# Fitting a nanobody to the ubiquitin-like domain of ART-1

The surface covered by this nanobody combines a greasy stretch of strand, the end of a helix and neighboring loops rich in lysine. It belongs to the ubiquitin-like domain of ART-1, a probable very-long-chain enoyl-CoA reductase from Caenorhabditis elegans.

The target sequence: VYDAKRTDNLIITLEGISGSETIKAIKKRIAQKKLKLTEERQALRVEPKGKPLADDQKLSDLGLSSQKAVLYVRDLGPQ

The starting nanobody: DVQLVESGGGLVQPGGSLRLSCAASGRTSSIEVIGWFRQAPGKAREFVVAIFSDGTTVDAVSLEGRFTISRDNAKNTVYLQINSLRPEDTAVYYCASILPRGGFRIDTEPGFDYWGQGTLVTVSS

Structure prediction before any mutation:
Amino acid sequence: VYDAKRTDNLIITLEGISGSETIKAIKKRIAQKKLKLTEERQALRVEPKGKPLADDQKLSDLGLSSQKAVLYVRDLGPQ
Amino acid sequence: DVQLVESGGGLVQPGGSLRLSCAASGRTSSIEVIGWFRQAPGKAREFVVAIFSDGTTVDAVSLEGRFTISRDNAKNTVYLQINSLRPEDTAVYYCASILPRGGFRIDTEPGFDYWGQGTLVTVSS
């Protein structure tokens, strides 16, 4: 079956977050925004390219601001 | 129902800037997302940027951060600041809104419930 998959790279900017939050918590916030992106479909990155962030990483470990986080989001498609 | 009216389009030179407005009226307290799409002549309408009611924004990576969305809560108006304009930015720009509901995809047209009439931006030397 040929299905036209949409691989969308989006930049999401979140405010009011804590550096102690994990990537898993951020994925939950994104899923609650009703973007059709359940947590398991999300690959988050601090750069457009590179290895996706692991769920247990904290924003402070990535050098991200506790006031504002800018992340690249890729939809991995149906799992 | 929600009504959306865009304004601010016009003729600009490459390298210039322009600010578009999207004024919302009607059931505005129900709006969850306001976003911008654009359609160049002969092309499909494409996603540009959106802002959620809580201030979260989502941008298309291909636009390289040149497009900034903001909101004026007092005026029920969303703005699109377009910087470093290029000829390929020439398009009709539409604002659109999403009311609360289950599952939608913010970067595609079917996810949006209400649309404005569009405002033309022309970038030419």

Residues are numbered sequentially along each chain, without an antibody numbering scheme. Every structure and binding effect here is computed, not measured. Each mutant is compared with the template, the best design up to that point.

## 1. What does phenylalanine 52 to leucine do?

The swap is predicted to be helpful. In the nanobody's CDR2 loop, Phe52 lies against the target's Lys33 and Leu35, while leucine keeps only Lys33. The binder's Thr56 loses touch with target Ile12, but Phe104 in CDR3 gains a backbone hydrogen bond to target Lys34 and a contact with Leu35. The smaller side chain may let CDR3 settle closer. This mutant becomes the template.

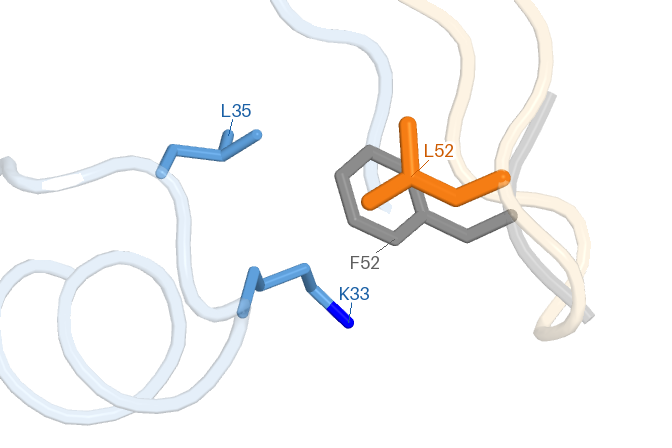
Phenylalanine 52 to leucine beside Lys33 and Leu35, with the old side chain gray, the new one orange and target residues blue. Each close-up shows one of several predicted models, with close polar atoms joined by dashes; the description keeps to bonds found in a majority of the models.

## 2. How does threonine 56 to glutamate fare?

The prediction is very harmful. Thr56, in CDR2, rests against the target's Lys33 and hydrogen-bonds to it. Glutamate could in principle pair with lysine, yet the mutant has no reliable binding pose.

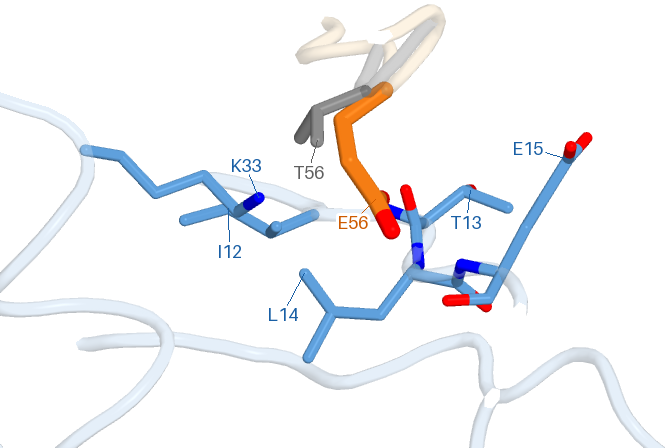
Threonine 56 to glutamate, overlaid on the template's pose near target residues Ile12 to Glu15 and Lys33.

## 3. What about glutamate 109 to glycine?

This is also predicted to be very harmful, leaving no convincing complex. Glu109 in CDR3 has no lasting contact with the target, so contacts cannot explain it. Glycine may make the loop too flexible.

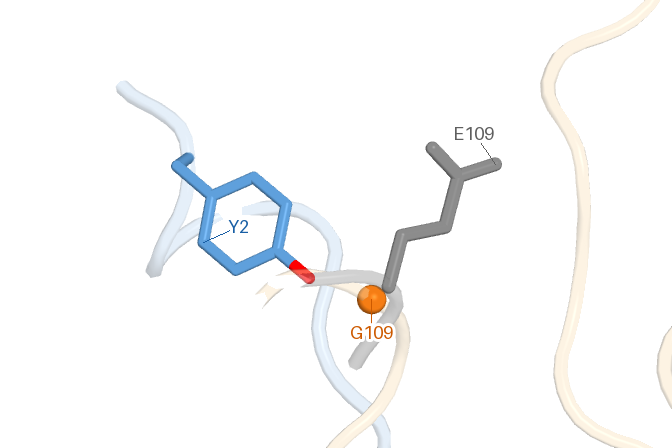
Glutamate 109 to glycine, overlaid on the template's pose near target Tyr2.

## 4. What comes of threonine 56 to isoleucine?

Isoleucine is predicted to be very harmful, and the nanobody cannot be placed reliably. It branches like threonine, but is larger and lacks the hydroxyl for hydrogen bonding to the target's Lys33.

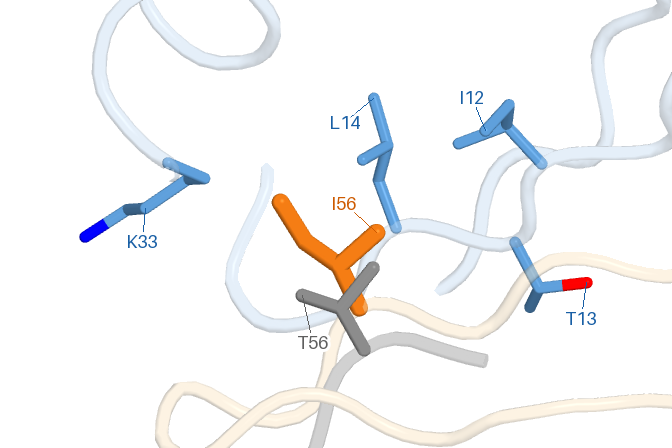
Threonine 56 to isoleucine, near target Ile12, Thr13, Leu14 and Lys33.

## 5. And threonine 56 to tyrosine?

Again the predicted effect is very harmful, with no dependable pose. Tyrosine has a hydroxyl, but at the far end of a bulky ring, probably misplaced for reproducing threonine's bond to target Lys33.

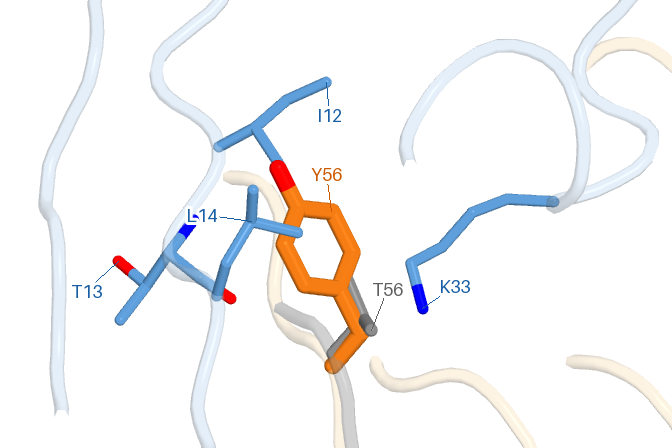
Threonine 56 to tyrosine, overlaid on the template's pose near target Ile12, Thr13, Leu14 and Lys33.

## 6. How does threonine 56 to alanine compare?

Alanine is predicted to be harmful, though less so than the larger replacements, and its pose is also uncertain. Crowding therefore seems only part of the problem: threonine's hydrogen bond and close fit to target Lys33 probably matter too.

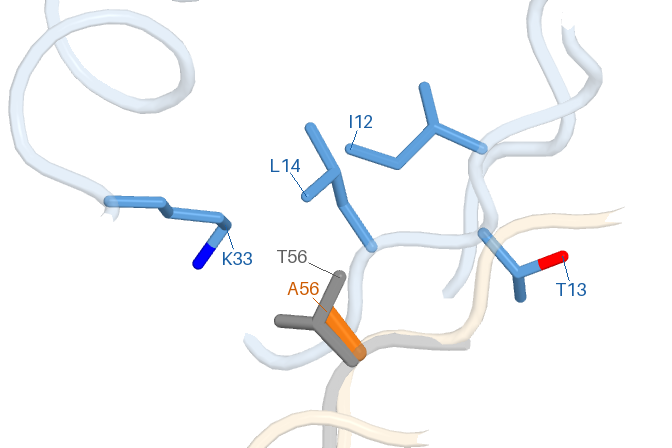
Threonine 56 to alanine, near target Ile12, Thr13, Leu14 and Lys33.

## 7. What happens with aspartate 59 to alanine?

This swap is predicted to be helpful and joins the template. Position 59 in CDR2 keeps its backbone hydrogen bond to the target's Ile11 but no longer presses against that residue, and the binder's Phe104 loses its Leu35 contact. The gain plausibly comes from removing a charge beside a greasy side chain.

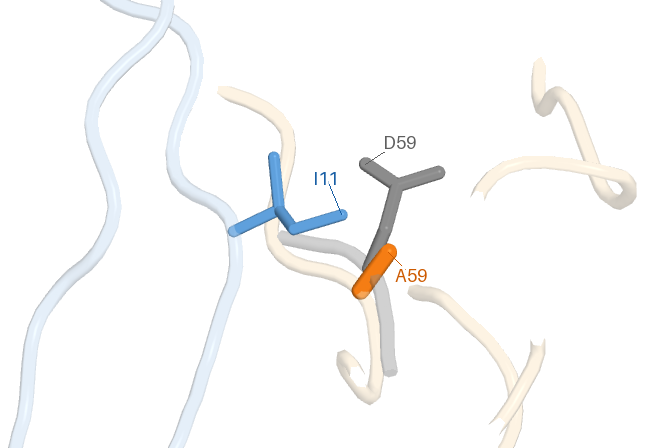
Aspartate 59 to alanine, beside target Ile11.

## 8. What about leucine 52 and threonine 57, both to glutamine?

Together they are predicted to be very harmful, and no trustworthy pose emerges. In the template, Leu52 touches the target's Lys33, while Thr57 hydrogen-bonds to Thr13 through both backbone and side chain. Long, polar glutamine could disturb either site.

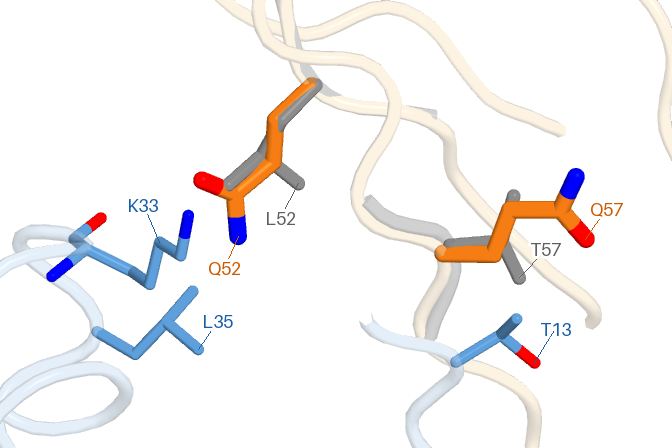
Leucine 52 and threonine 57 to glutamine, overlaid on the template's pose near target Thr13, Lys33 and Leu35.

## 9. How do alanine 59 to aspartate and threonine 108 to serine fare?

The pair is predicted to be harmful. Aspartate keeps the backbone bond and leans on the target's Ile11 again, while position 108 in CDR3 has no stable target contact either way. Since mutant 7 tests position 59 alone, the returning aspartate is the likelier cause.

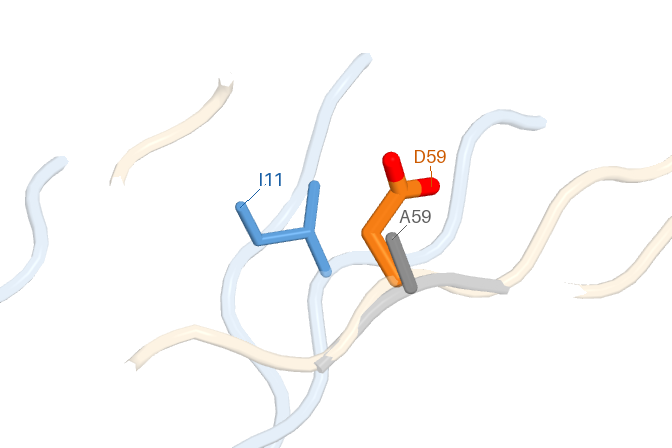
Alanine 59 to aspartate, beside target Ile11.

## 10. What does arginine 101 to glutamate do?

The charge reversal is predicted to be harmless, with no gain either, so the template stays. Arg101 in CDR3 only grazes the target's Lys34, and glutamate forms no lasting contact, which may be why its charge matters little.

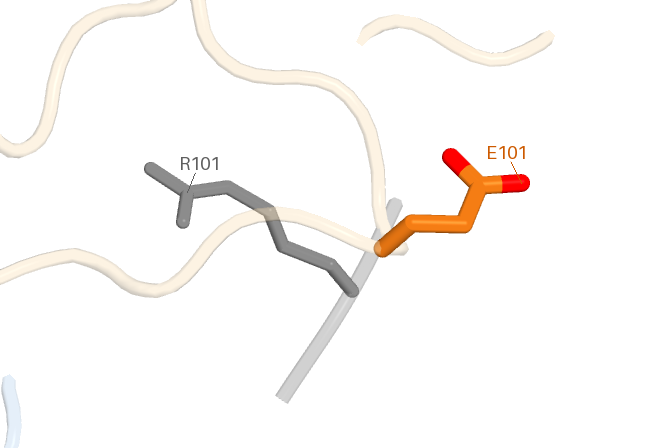
Arginine 101 to glutamate, with no target residue close enough to draw.

## 11. What follows from valine 33 to alanine and proline 110 to aspartate?

This combination is predicted to be helpful and becomes the template. Neither binder position, in CDR1 and CDR3 respectively, holds a steady contact before or after. Elsewhere, Leu52 and Phe104 regain the target's Leu35. Framework residue Val61 loses its backbone bond to target Asn9, and the binder's Arg105 gives up both a salt bridge to Asp75 and an unfavorable approach to Arg41. The loops may be resettling, but neither swap can be credited alone.

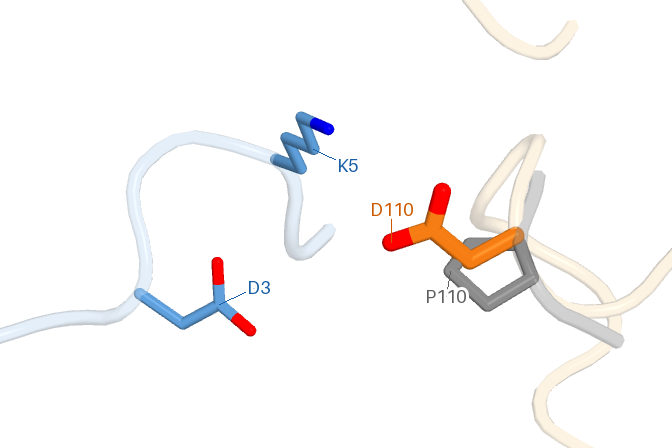
Proline 110 to aspartate, near target Asp3 and Lys5.

## 12. And threonine 108 to serine by itself?

It is predicted to be harmless, but is not kept. Thr108 now brushes the target's Lys5, serine makes no lasting contact, and the binder's Val61 recovers its backbone bond to Asn9. Although the template has changed, this supports blaming aspartate in mutant 9.

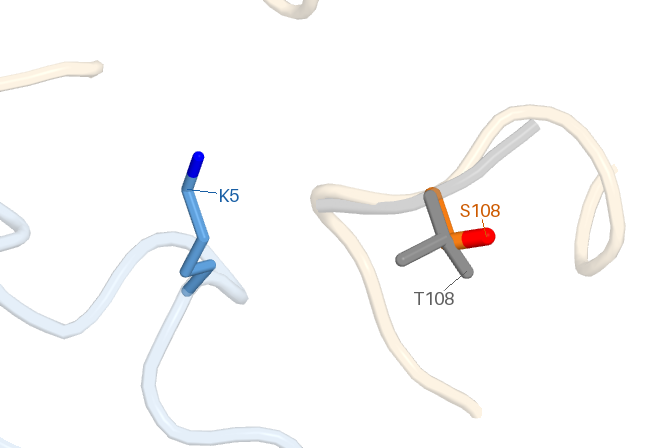
Threonine 108 to serine, near target Lys5.

## 13. What about phenylalanine 104 to serine with glutamate 109 to valine?

Here the prediction is harmful. Phe104 lies against the target's Lys34 and Leu35 and forms a backbone bond to Lys34, whereas serine merely skims Lys34 to Lys36. Position 109 still has no steady contact. Binder residues Glu32, Thr56 and Val58 pick up Lys34, Ile12 and Leu35 respectively, without making up the difference. Losing the ring is a likely cause, though valine may contribute.

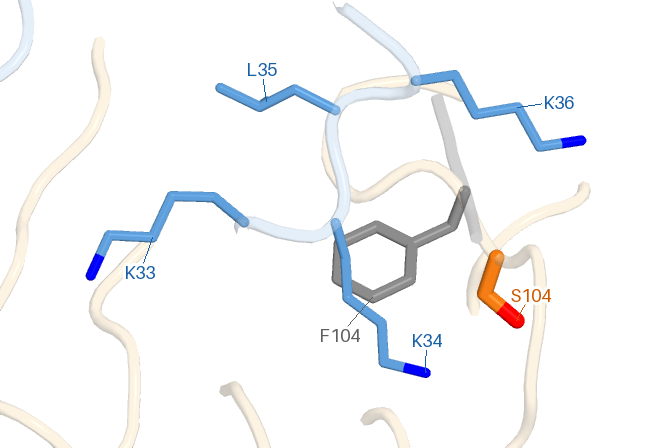
Phenylalanine 104 to serine, beside target Lys33, Lys34, Leu35 and Lys36.

## 14. How do aspartate 54 to asparagine and glycine 102 to aspartate fare?

They are predicted to be very harmful, with no reliable pose. Asp54 in CDR2 forms a salt bridge with the target's Lys33, which neutral asparagine cannot do. Gly102 in CDR3 only just reaches Lys34, and adding a side chain might also strain that loop.

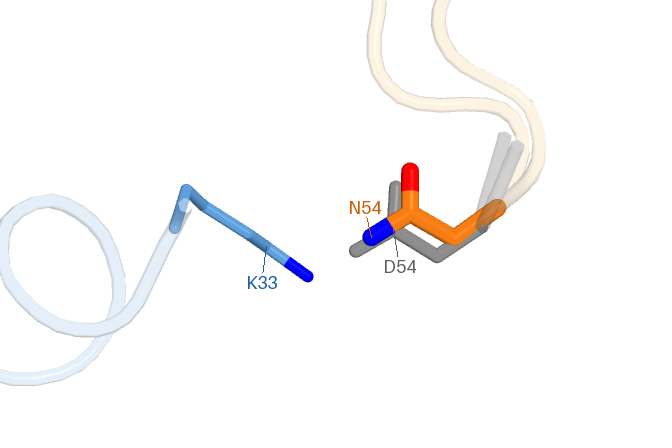
Aspartate 54 to asparagine, beside target Lys33.

## 15. What comes of threonine 56 to asparagine with isoleucine 106 to alanine?

A very harmful effect is predicted, and the complex becomes uncertain. Asparagine can hydrogen-bond, but may not match threonine's geometry at target Lys33. Alanine also trims away much of the CDR3 side chain that touches Leu35, so either swap could be responsible.

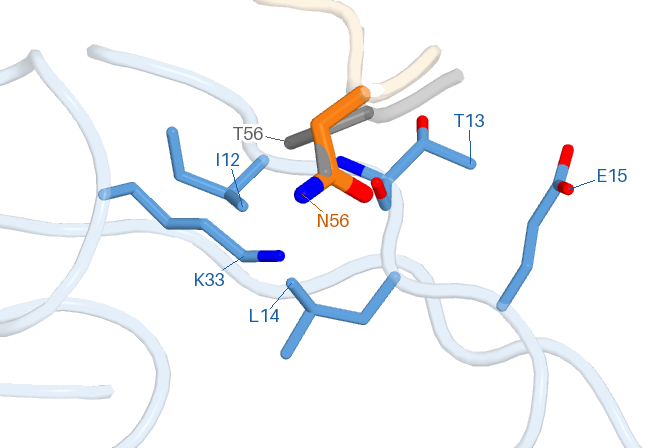
Threonine 56 to asparagine, near target residues Ile12 to Glu15 and Lys33.

## 16. What about aspartate 54 to asparagine with aspartate 107 to isoleucine?

This too is predicted to be very harmful, without a credible pose. Besides the charge facing target Lys33, it removes the CDR3 carboxylate that touches Thr7 and hydrogen-bonds to its backbone. Asn54, shared with mutant 14, is suspect but never tested alone.

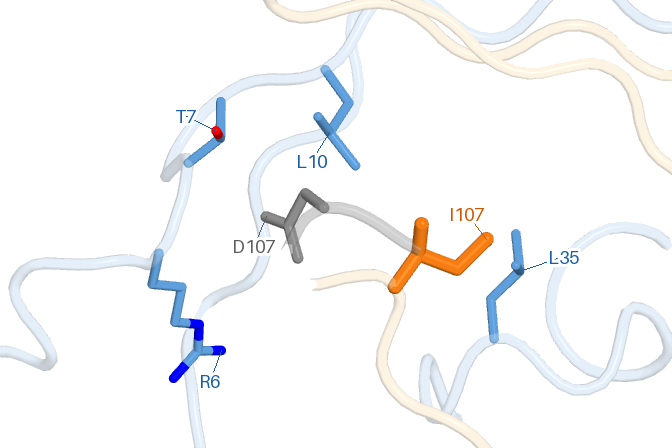
Aspartate 107 to isoleucine, overlaid on the template's pose near target Arg6, Thr7, Leu10 and Leu35.

## 17. What does isoleucine 106 to leucine do?

The swap is predicted to be harmful. Both side chains touch the target's Leu35, and the binder's Val61 even regains its backbone bond to Asn9. These contacts leave the loss unexplained, though isoleucine's branching may suit the loop better.

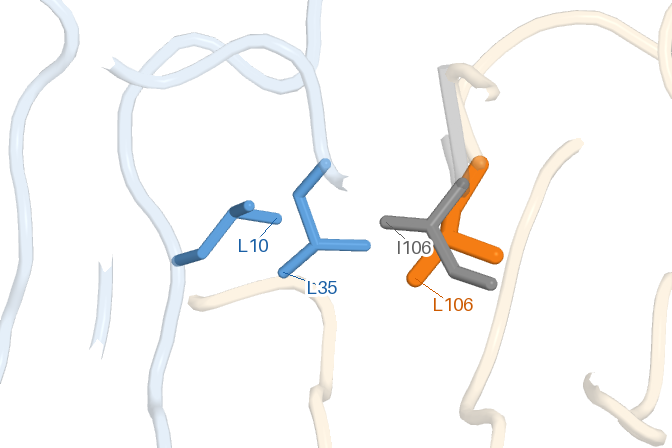
Isoleucine 106 to leucine, near target Leu10 and Leu35.

## 18. And aspartates 54 and 107, both to glutamate?

The pair is predicted to be helpful and is kept. Glu54 preserves the salt bridge to target Lys33 and now also lies along it. Glu107 trades Thr7 for a salt bridge with Arg6 and contact with Arg6 and Leu10, while the binder's Arg105 gains a hydrogen bond to the backbone of target Ala4. Longer reach with the same charge seems useful, though the swaps cannot be separated.

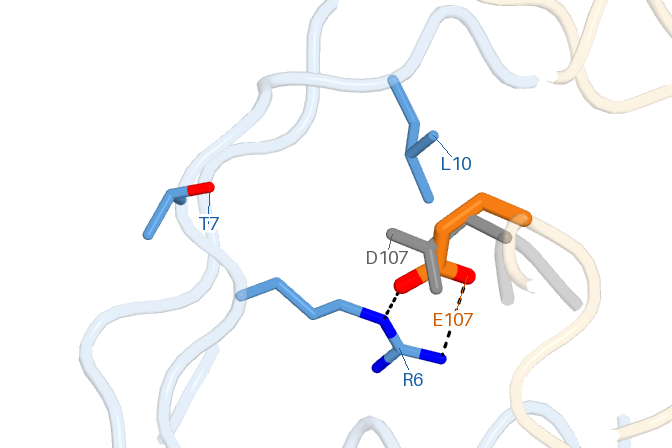
Aspartate 107 to glutamate, near target Arg6, Thr7 and Leu10.

## What does this target want from a binder?

Mutant 18 is the best design, carrying Ala33, Leu52, Glu54, Ala59, Glu107 and Asp110. It has a confidently modelled interface and is predicted to bind far better than the starting nanobody.

Its sequence: DVQLVESGGGLVQPGGSLRLSCAASGRTSSIEAIGWFRQAPGKAREFVVAILSEGTTVAAVSLEGRFTISRDNAKNTVYLQINSLRPEDTAVYYCASILPRGGFRIETEDGFDYWGQGTLVTVSS

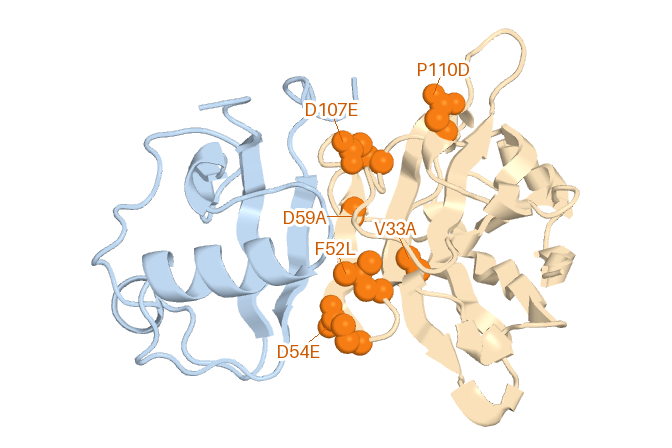
The final complex, with the target pale blue, the binder pale orange and side chains that differ from the start as orange spheres.

Along the target's strand, the predictions favor backbone pairing from binder positions 57 and 59 to Thr13 and Ile11, with small, uncharged alanine at 59. The binder's Val58 and Val61 cover the greasy surface around Leu10.

Around the target's Lys33, they favor leucine at 52, an acid at 54 and threonine at 56, where no replacement tried holds up. Target Lys34 and Leu35 suit phenylalanine at 104 and isoleucine at 106, with the binder's Glu32 pairing with Lys34. Glutamate at 107 answers the target's Arg6.

The modelled results argue against aspartate at 59, glycine at 109, leucine at 106 and, less certainly, neutralizing position 54 or shrinking 104. Extra negative charge is no general recipe for this lysine-rich surface: acids appear to pay off only where they fit.